The target was a DUF6916 domain-containing protein from Roseovarius: MKLTAALFEPHVGEDIIVHLDDGTPFPLKLENVNRATGPTAQGPDTDAADCTVFSLGLAGPPQPVIKALTYPMTLPGHDPIHLFISPHAQDDDATYYNIAVT

The starting binder was a nanobody, numbered sequentially along its chain: QVQLVESGGGLVQAGGSLRLSCGASGTSYTIDRMGWYRQASGKQRELVASIPSNGATDYADSVKGRFTISRDNAKNTVYLQMNSLKPEDTAVYYCKARYYNFSGVDIYWGQGTQVTVSS

Co-folded model of the target and the binder:
């Protein structure tokens, strides 16, 4: 299945579960979906349902920091998908991760 | 370059009120999350309140019912209305902004504004 920005956008504010190498579920809050051509490439979401170049911004606890790898991930109501995720930044509140889909 | 400028701090009697403002300049984008943190002398900086561009606000337990965070998305400005102030609220108050771009997240801090609550 081709992943699209529209698949993730309804889930902003919800958890995506990253399944770690040892099977541990690691919840990350999906905080943002960034479309490659800016905030809105073609107007309303219905016209941009086929946007296939985008990134996800996620937040987890400050520790532990999960390493940059491809993990199985569960989005609510969907079969698991495999995505490469990397830590990008950290502050006292969170570690922030990015997933780029190209 | 995004810059955050706080205003509205000062000296106030216990039981009084102050309103803090923080404007973000240097961007045309709506900031994803803005908030207020405070640091009392000799203590770690702590969250006071934060507000996303869309969604639920978040408050420290110690300020619930007394402080109200709000924002004007068009101006990228966040406000903190502080009522029923106590000496324990004395601190430097910092504005924080967070913006997700395509490759990651940018985090910005203001220089801080002093709030002093006298008994």
């Amino acid at each position: 299945m081709k992943l699209t920005a529209a698949l993730f956008e309804p889930h902003v504010g919800e958890d995506i579960i990253v399944h770690l190498d040892d099977g541990t579920p690691f919840p990350l809050k999906l905080e943002n979906v960034n479309r490659a051509t800016g905030p809105t490439a073609q107007g309303p979401d219905t016209d941009a349902a086929d946007c296939t170049v985008f990134s996800l911004g996620l937040a987890g606890p400050p520790q532990p920091v999960i390493k940059a790898l491809t993990y199985p991930m569960t989005l609510p109501g969907h079969d698991p998908i495999h995505l490469f995720i990397s830590p990008h930044a950290q502050d006292d509140d969170a570690t922030y991760y990015n997933i780029a889909v190209t | 370059q995004v810059q955050l400028v706080e205003s509205g701090g000062g000296l106030v009697q216990a039981g009084g009120s102050l309103r803090l403002s923080c404007g973000a300049s240097g961007t045309s984008y709506t900031i994803d999350r803005m908030g207020w943190y405070r640091q009392a002398s000799g203590k770690q900086r702590e969250l006071v309140a934060s507000i996303p561009s869309n969604g639920a606000t978040d408050y420290a337990d110690s300020v619930k019912g007394r402080f109200t965070i709000s924002r004007d998305n068009a101006k990228n400005t966040v406000y903190l209305q502080m009522n029923s102030l106590k000496p324990e609220d004395t601190a430097v108050y910092y504005c924080k902004a967070r913006y997700y771009n395509f490759s990651g997240v940018d985090i910005y801090w203001g220089q801080g504004t002093q709030v002093t609550v006298s008994s």

All structures and binding effects described here were predicted by computation, not measured experimentally.

## K96T

The CDR3 replacement K96T sharply decreased predicted affinity. The lysine had formed salt bridges with target D91 and D93, whereas the short, neutral threonine made no lasting contact. New polar contacts from binder D32, R33 and R45 apparently could not compensate for the charge removed from this acidic patch.

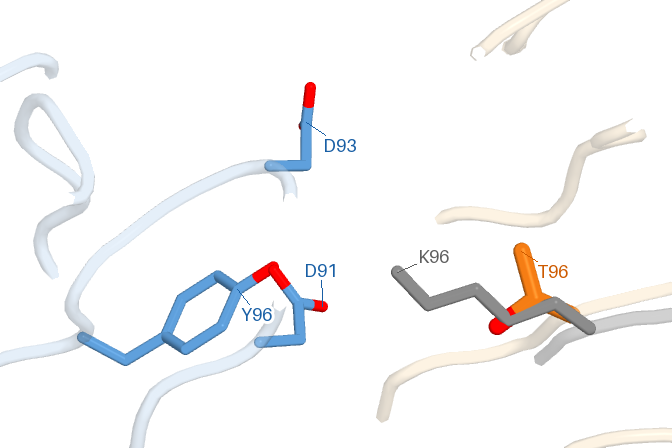
K96T is shown with the old side chain in gray, the new one in orange, and target D91, D93 and Y96 in blue. Here and below, any dashes link polar atoms that lie close in one sampled model; the text goes by what most predictions agree on, which may be fewer bonds.

## A56V/R98V/N101L

Predicted affinity increased with A56V/R98V/N101L, which replaced the starting design as the parent sequence. In CDR3, V98 still lay against target Y96 but gave up the arginine's hydrogen bond to it and salt bridge with target E31. In CDR1, R33 took over that bridge and D32 engaged target N32. Binder L101 kept a backbone bond to target N34, and V56 in CDR2 made no stable contact. No single replacement could be credited.

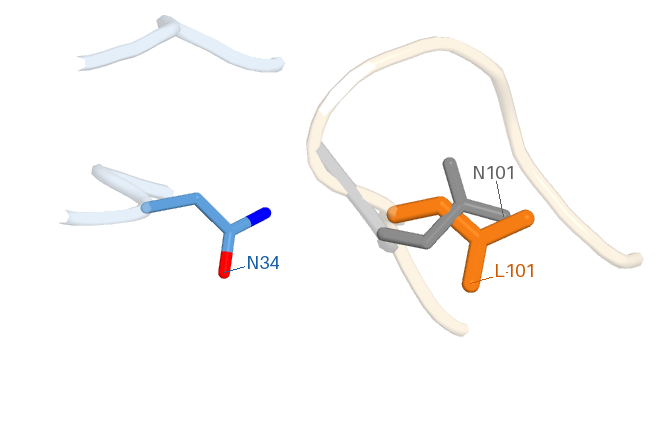
N101L is shown beside target N34.

## S103T

S103T, in CDR3, left predicted affinity about the same. Serine and threonine both only grazed target H88 and N98, so the extra methyl group seemed to have little to do.

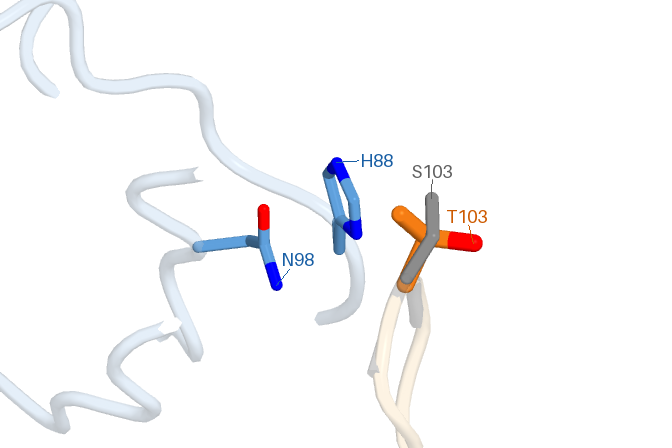
S103T appears with target H88 and N98.

## R33A/Y100H

The mutant R33A/Y100H showed a large decrease in predicted affinity. In the parent sequence, both binder residues bonded to target E31, and the Y100 ring in CDR3 rested against target E31, N32, G57 and Y96. The mutant could not be placed reliably on the target, perhaps because both partners of E31 changed at once.

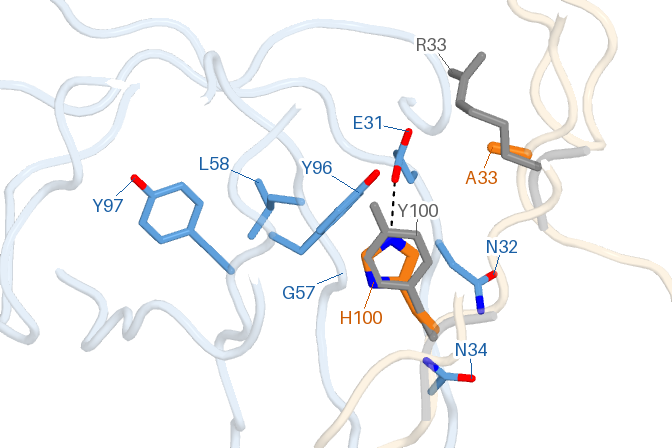
R33A/Y100H is shown with target E31, N32, G57 and Y96.

## S103F

Predicted affinity was essentially unchanged by S103F. The phenylalanine reached target A100, beyond the serine's glancing contacts, but this added nonpolar contact brought no evident benefit and the replacement was not kept.

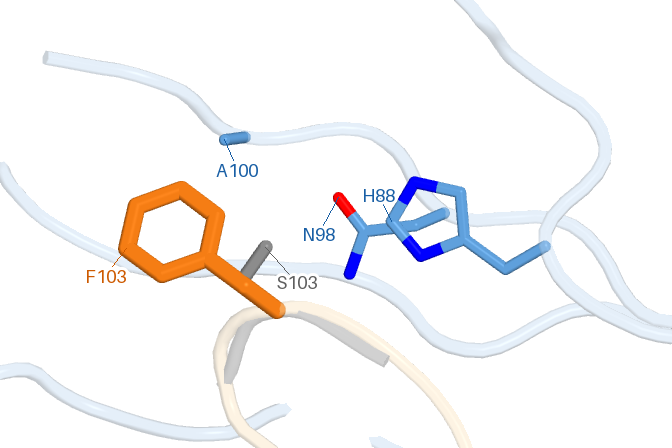
S103F is drawn near target H88, N98 and A100.

## Y100E

On its own, Y100E greatly decreased predicted affinity, and no dependable bound arrangement emerged. Glutamate lacks the ring that had covered target G57 and Y96, and it would probably bring a negative charge close to target E31, the tyrosine's former hydrogen-bond partner.

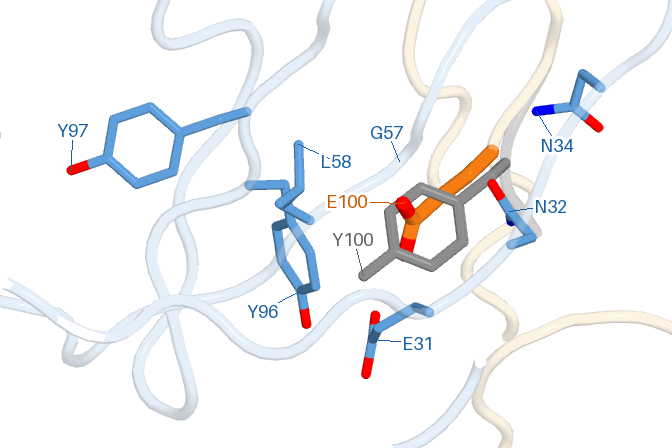
Y100E appears among target E31, N32, N34, G57 and Y96.

## F102N

A steep decrease in predicted affinity followed F102N in CDR3. The phenylalanine had nestled among target N34, A36, V53, F54 and S55. Asparagine hydrogen-bonded to S55 and kept a backbone bond to target N98, but the packing vanished, as did the backbone bond from binder L101 to N34. A small polar group seemed a poor substitute for the broad hydrophobic ring.

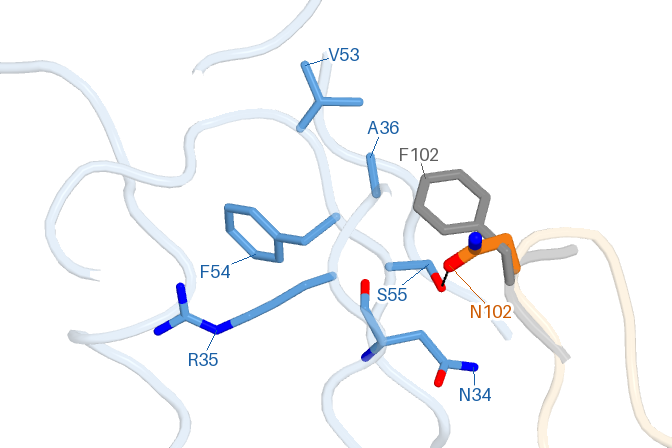
F102N is shown with target N34, A36, V53, F54 and S55.

## Y100S/L101T

With Y100S/L101T, predicted affinity decreased markedly. Serine bonded to target N34 but reproduced none of the tyrosine's packing. The backbone bonds to target S55 and N98 passed from binder F102 to T101, suggesting that CDR3 had slipped by one residue along the target.

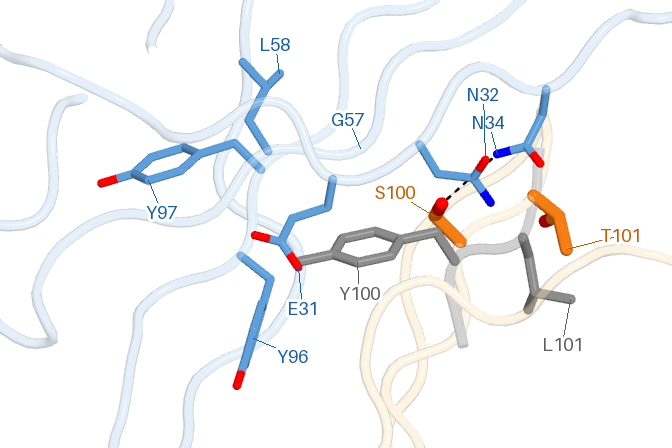
Y100S/L101T is drawn with target E31, N32, N34 and Y96.

## V105H

V105H, further along CDR3, caused a large decrease in predicted affinity. Histidine touched target A89 and Y96 just as valine had, so the contacts did not explain the result. A larger, more polar side chain may have been costly to bury there.

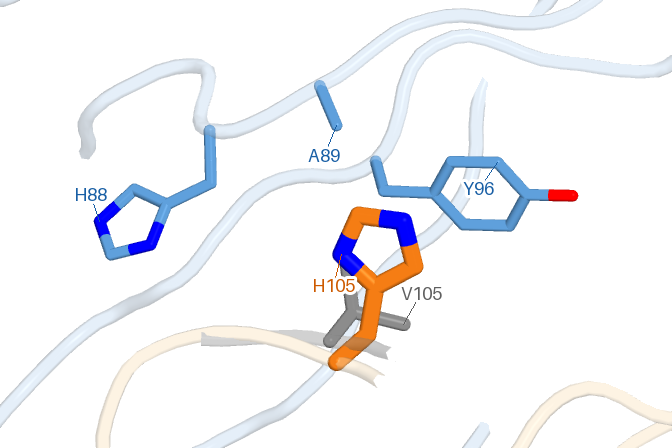
V105H appears beside target H88, A89 and Y96.

## Y100R/S103Y

Predicted affinity decreased strongly for Y100R/S103Y. Arginine formed a salt bridge with target E31 and still lay against G57 and Y96, while binder Y103 reached target H88 and A100. However, backbone bonds from binder L101 to target N34 and from binder G104 to H88 disappeared. The new contacts may have come at the expense of the loop's fit.

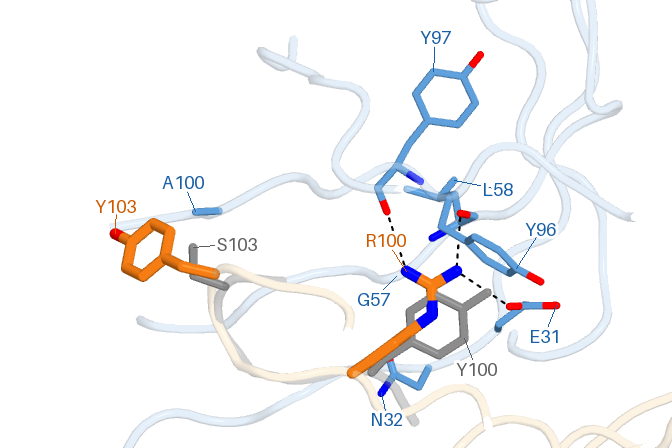
Y100R/S103Y is shown with target E31, G57, Y96 and A100.

## Y100A/F102W

Y100A/F102W decreased predicted affinity by a wide margin. The binder's placement was too uncertain to assign contacts. Alanine removed one well-packed ring and tryptophan enlarged the other, but their effects could not be separated.

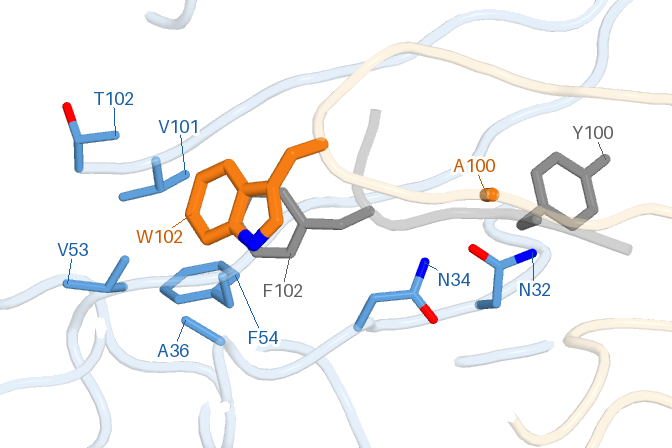
Y100A/F102W is drawn with target N32, N34, A36, V53 and F54.

## S103N

No appreciable change in predicted affinity came from S103N. The asparagine made a backbone hydrogen bond to target H88, which serine had only brushed. As with threonine and phenylalanine, the position appeared tolerant, and the parent sequence was retained.

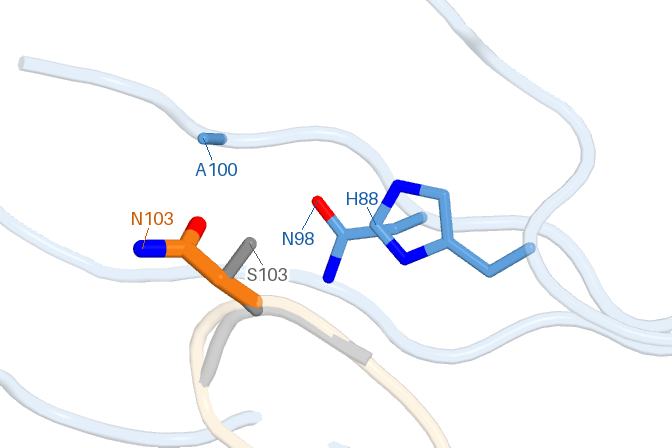
S103N appears near target H88, N98 and A100.

## D32Y/N54L/V98Y

The mutant D32Y/N54L/V98Y, with a replacement in each CDR, had decreased predicted affinity. Both new tyrosines leaned on target E31, and Y98 also hydrogen-bonded to it. Lost were the bond from binder D32 to target N32 and the faint contact of binder N54 with target V12. Extra bulk around E31 may not have repaid these losses.

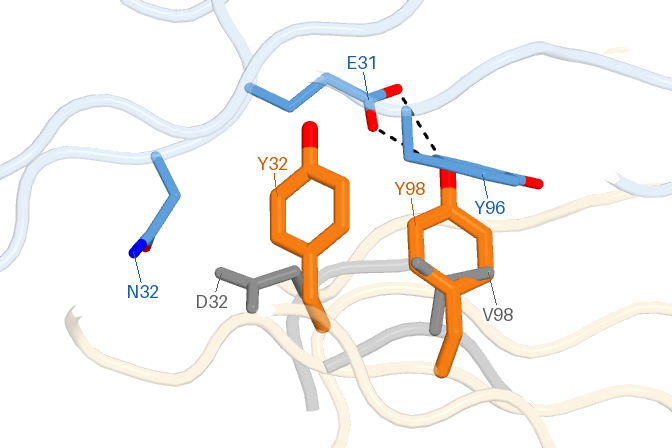
D32Y/V98Y is shown with target E31, N32 and Y96.

## N54R/S103I

N54R/S103I increased predicted affinity, and the mutant became the parent sequence. In CDR2, where asparagine had merely skimmed target V12, the longer arginine lay against it and hydrogen-bonded to the backbone of target E9. Binder Y100 also gained contact with target L58, while binder G104 lost its bond to target H88. Since I103 stayed at the margin of the interface, R54 was the likelier contributor, though it was not tested alone.

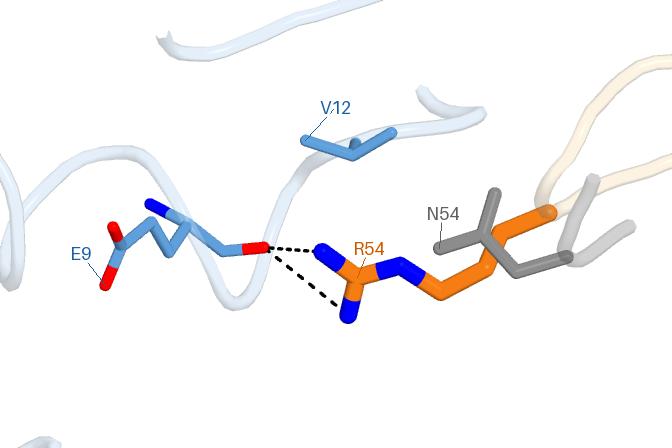
N54R is drawn beside target E9 and V12.

## V98I/L101Y/F102V

A large decrease in predicted affinity accompanied V98I/L101Y/F102V. Binder I98 still touched target Y96, but Y101 lost the backbone bond to target N34. V102 kept its backbone bonds while losing the ring's contacts with target A36, F54 and S55, and binder Y100 no longer bonded to target E31. Together with F102N, this suggested that position 102 needed size as well as hydrophobicity.

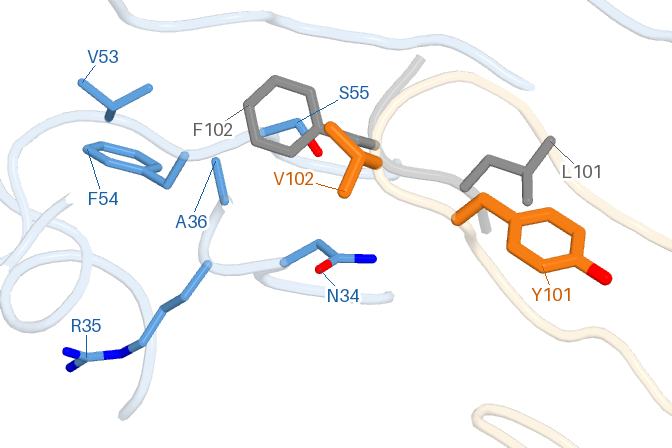
L101Y/F102V appears with target N34, A36, F54 and S55.

## D32E/Y100F/I107V

For D32E/Y100F/I107V, predicted affinity decreased sharply. Binder E32 and V107 preserved the contacts with target N32 and Y96, respectively. Phenylalanine kept most of the tyrosine's packing but had no hydroxyl to offer target E31, and binder R54 lost its bond to target E9. The missing hydroxyl was a plausible cause, although the other replacements may have contributed.

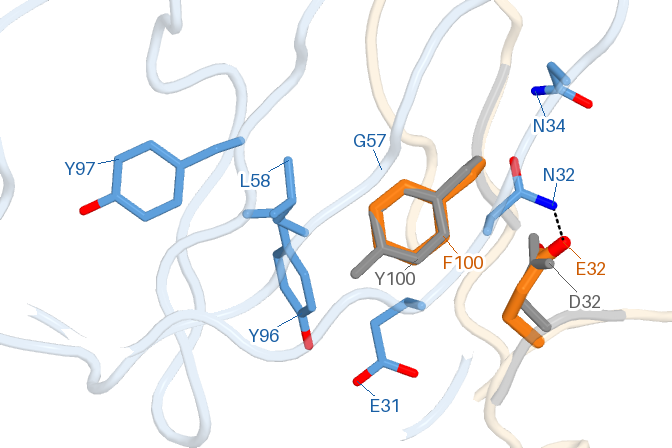
D32E/Y100F is shown with target E31, N32, G57, L58 and Y96.

## S53T/V105T

S53T/V105T decreased predicted affinity. In CDR2, T53 lost the serine's slight contact with target V12, while binder T105 kept target Y96 and added A89. Contacts also grew elsewhere in CDR3, leaving no obvious explanation. As with V105H, polarity at position 105 may have been unfavorable.

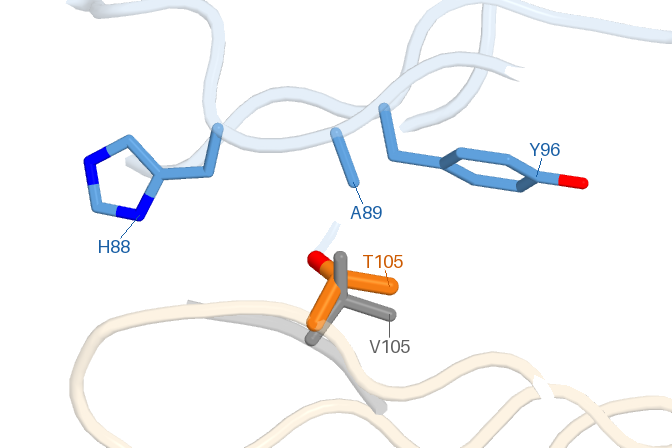
V105T is drawn near target H88, A89 and Y96.

## P52L

Predicted affinity increased with the CDR2 replacement P52L, which was kept. Proline had made no persistent contact, whereas leucine rested against target E31. Salt bridges also formed from binder R33 to target D93 and from framework R45 to target D92, and binder V56 met target G13. Removing the rigid proline may have let the binder settle more closely.

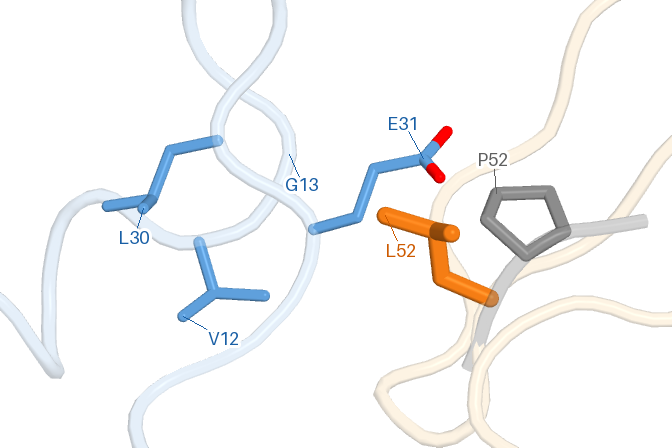
P52L appears with target V12, G13, L30 and E31.

## What the predictions favored

The best design carried P52L/N54R/A56V/R98V/N101L/S103I and had a confidently modelled interface, with predicted affinity greatly increased over the start.

Its sequence was: QVQLVESGGGLVQAGGSLRLSCGASGTSYTIDRMGWYRQASGKQRELVASILSRGVTDYADSVKGRFTISRDNAKNTVYLQMNSLKPEDTAVYYCKAVYYLFIGVDIYWGQGTQVTVSS

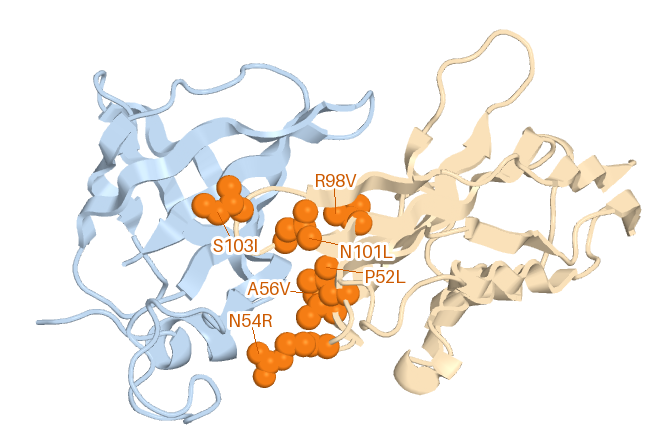
The final complex is shown with the target in pale blue, the binder in pale orange, and side chains that differ from the start as orange spheres.

The predictions favored an interface carried by CDR3. It needed a positive K96 facing target D91 and D93, a tyrosine at 100 offering its ring to target G57 and Y96 and probably its hydroxyl to E31, and a phenylalanine at 102 against target A36, F54 and S55. A compact, nonpolar V105 suited the surface of target Y96.

Around this core, they favored leucine at binder position 52 beside target E31. The best design also paired binder D32, R33 and R54 with target N32, E31 and E9, respectively, though their individual worth was not isolated. Binder position 103 accepted varied side chains. The changes to avoid were removing the charge at 96, replacing either aromatic residue at 100 or 102, and adding polarity at 105, even when new contacts appeared in exchange.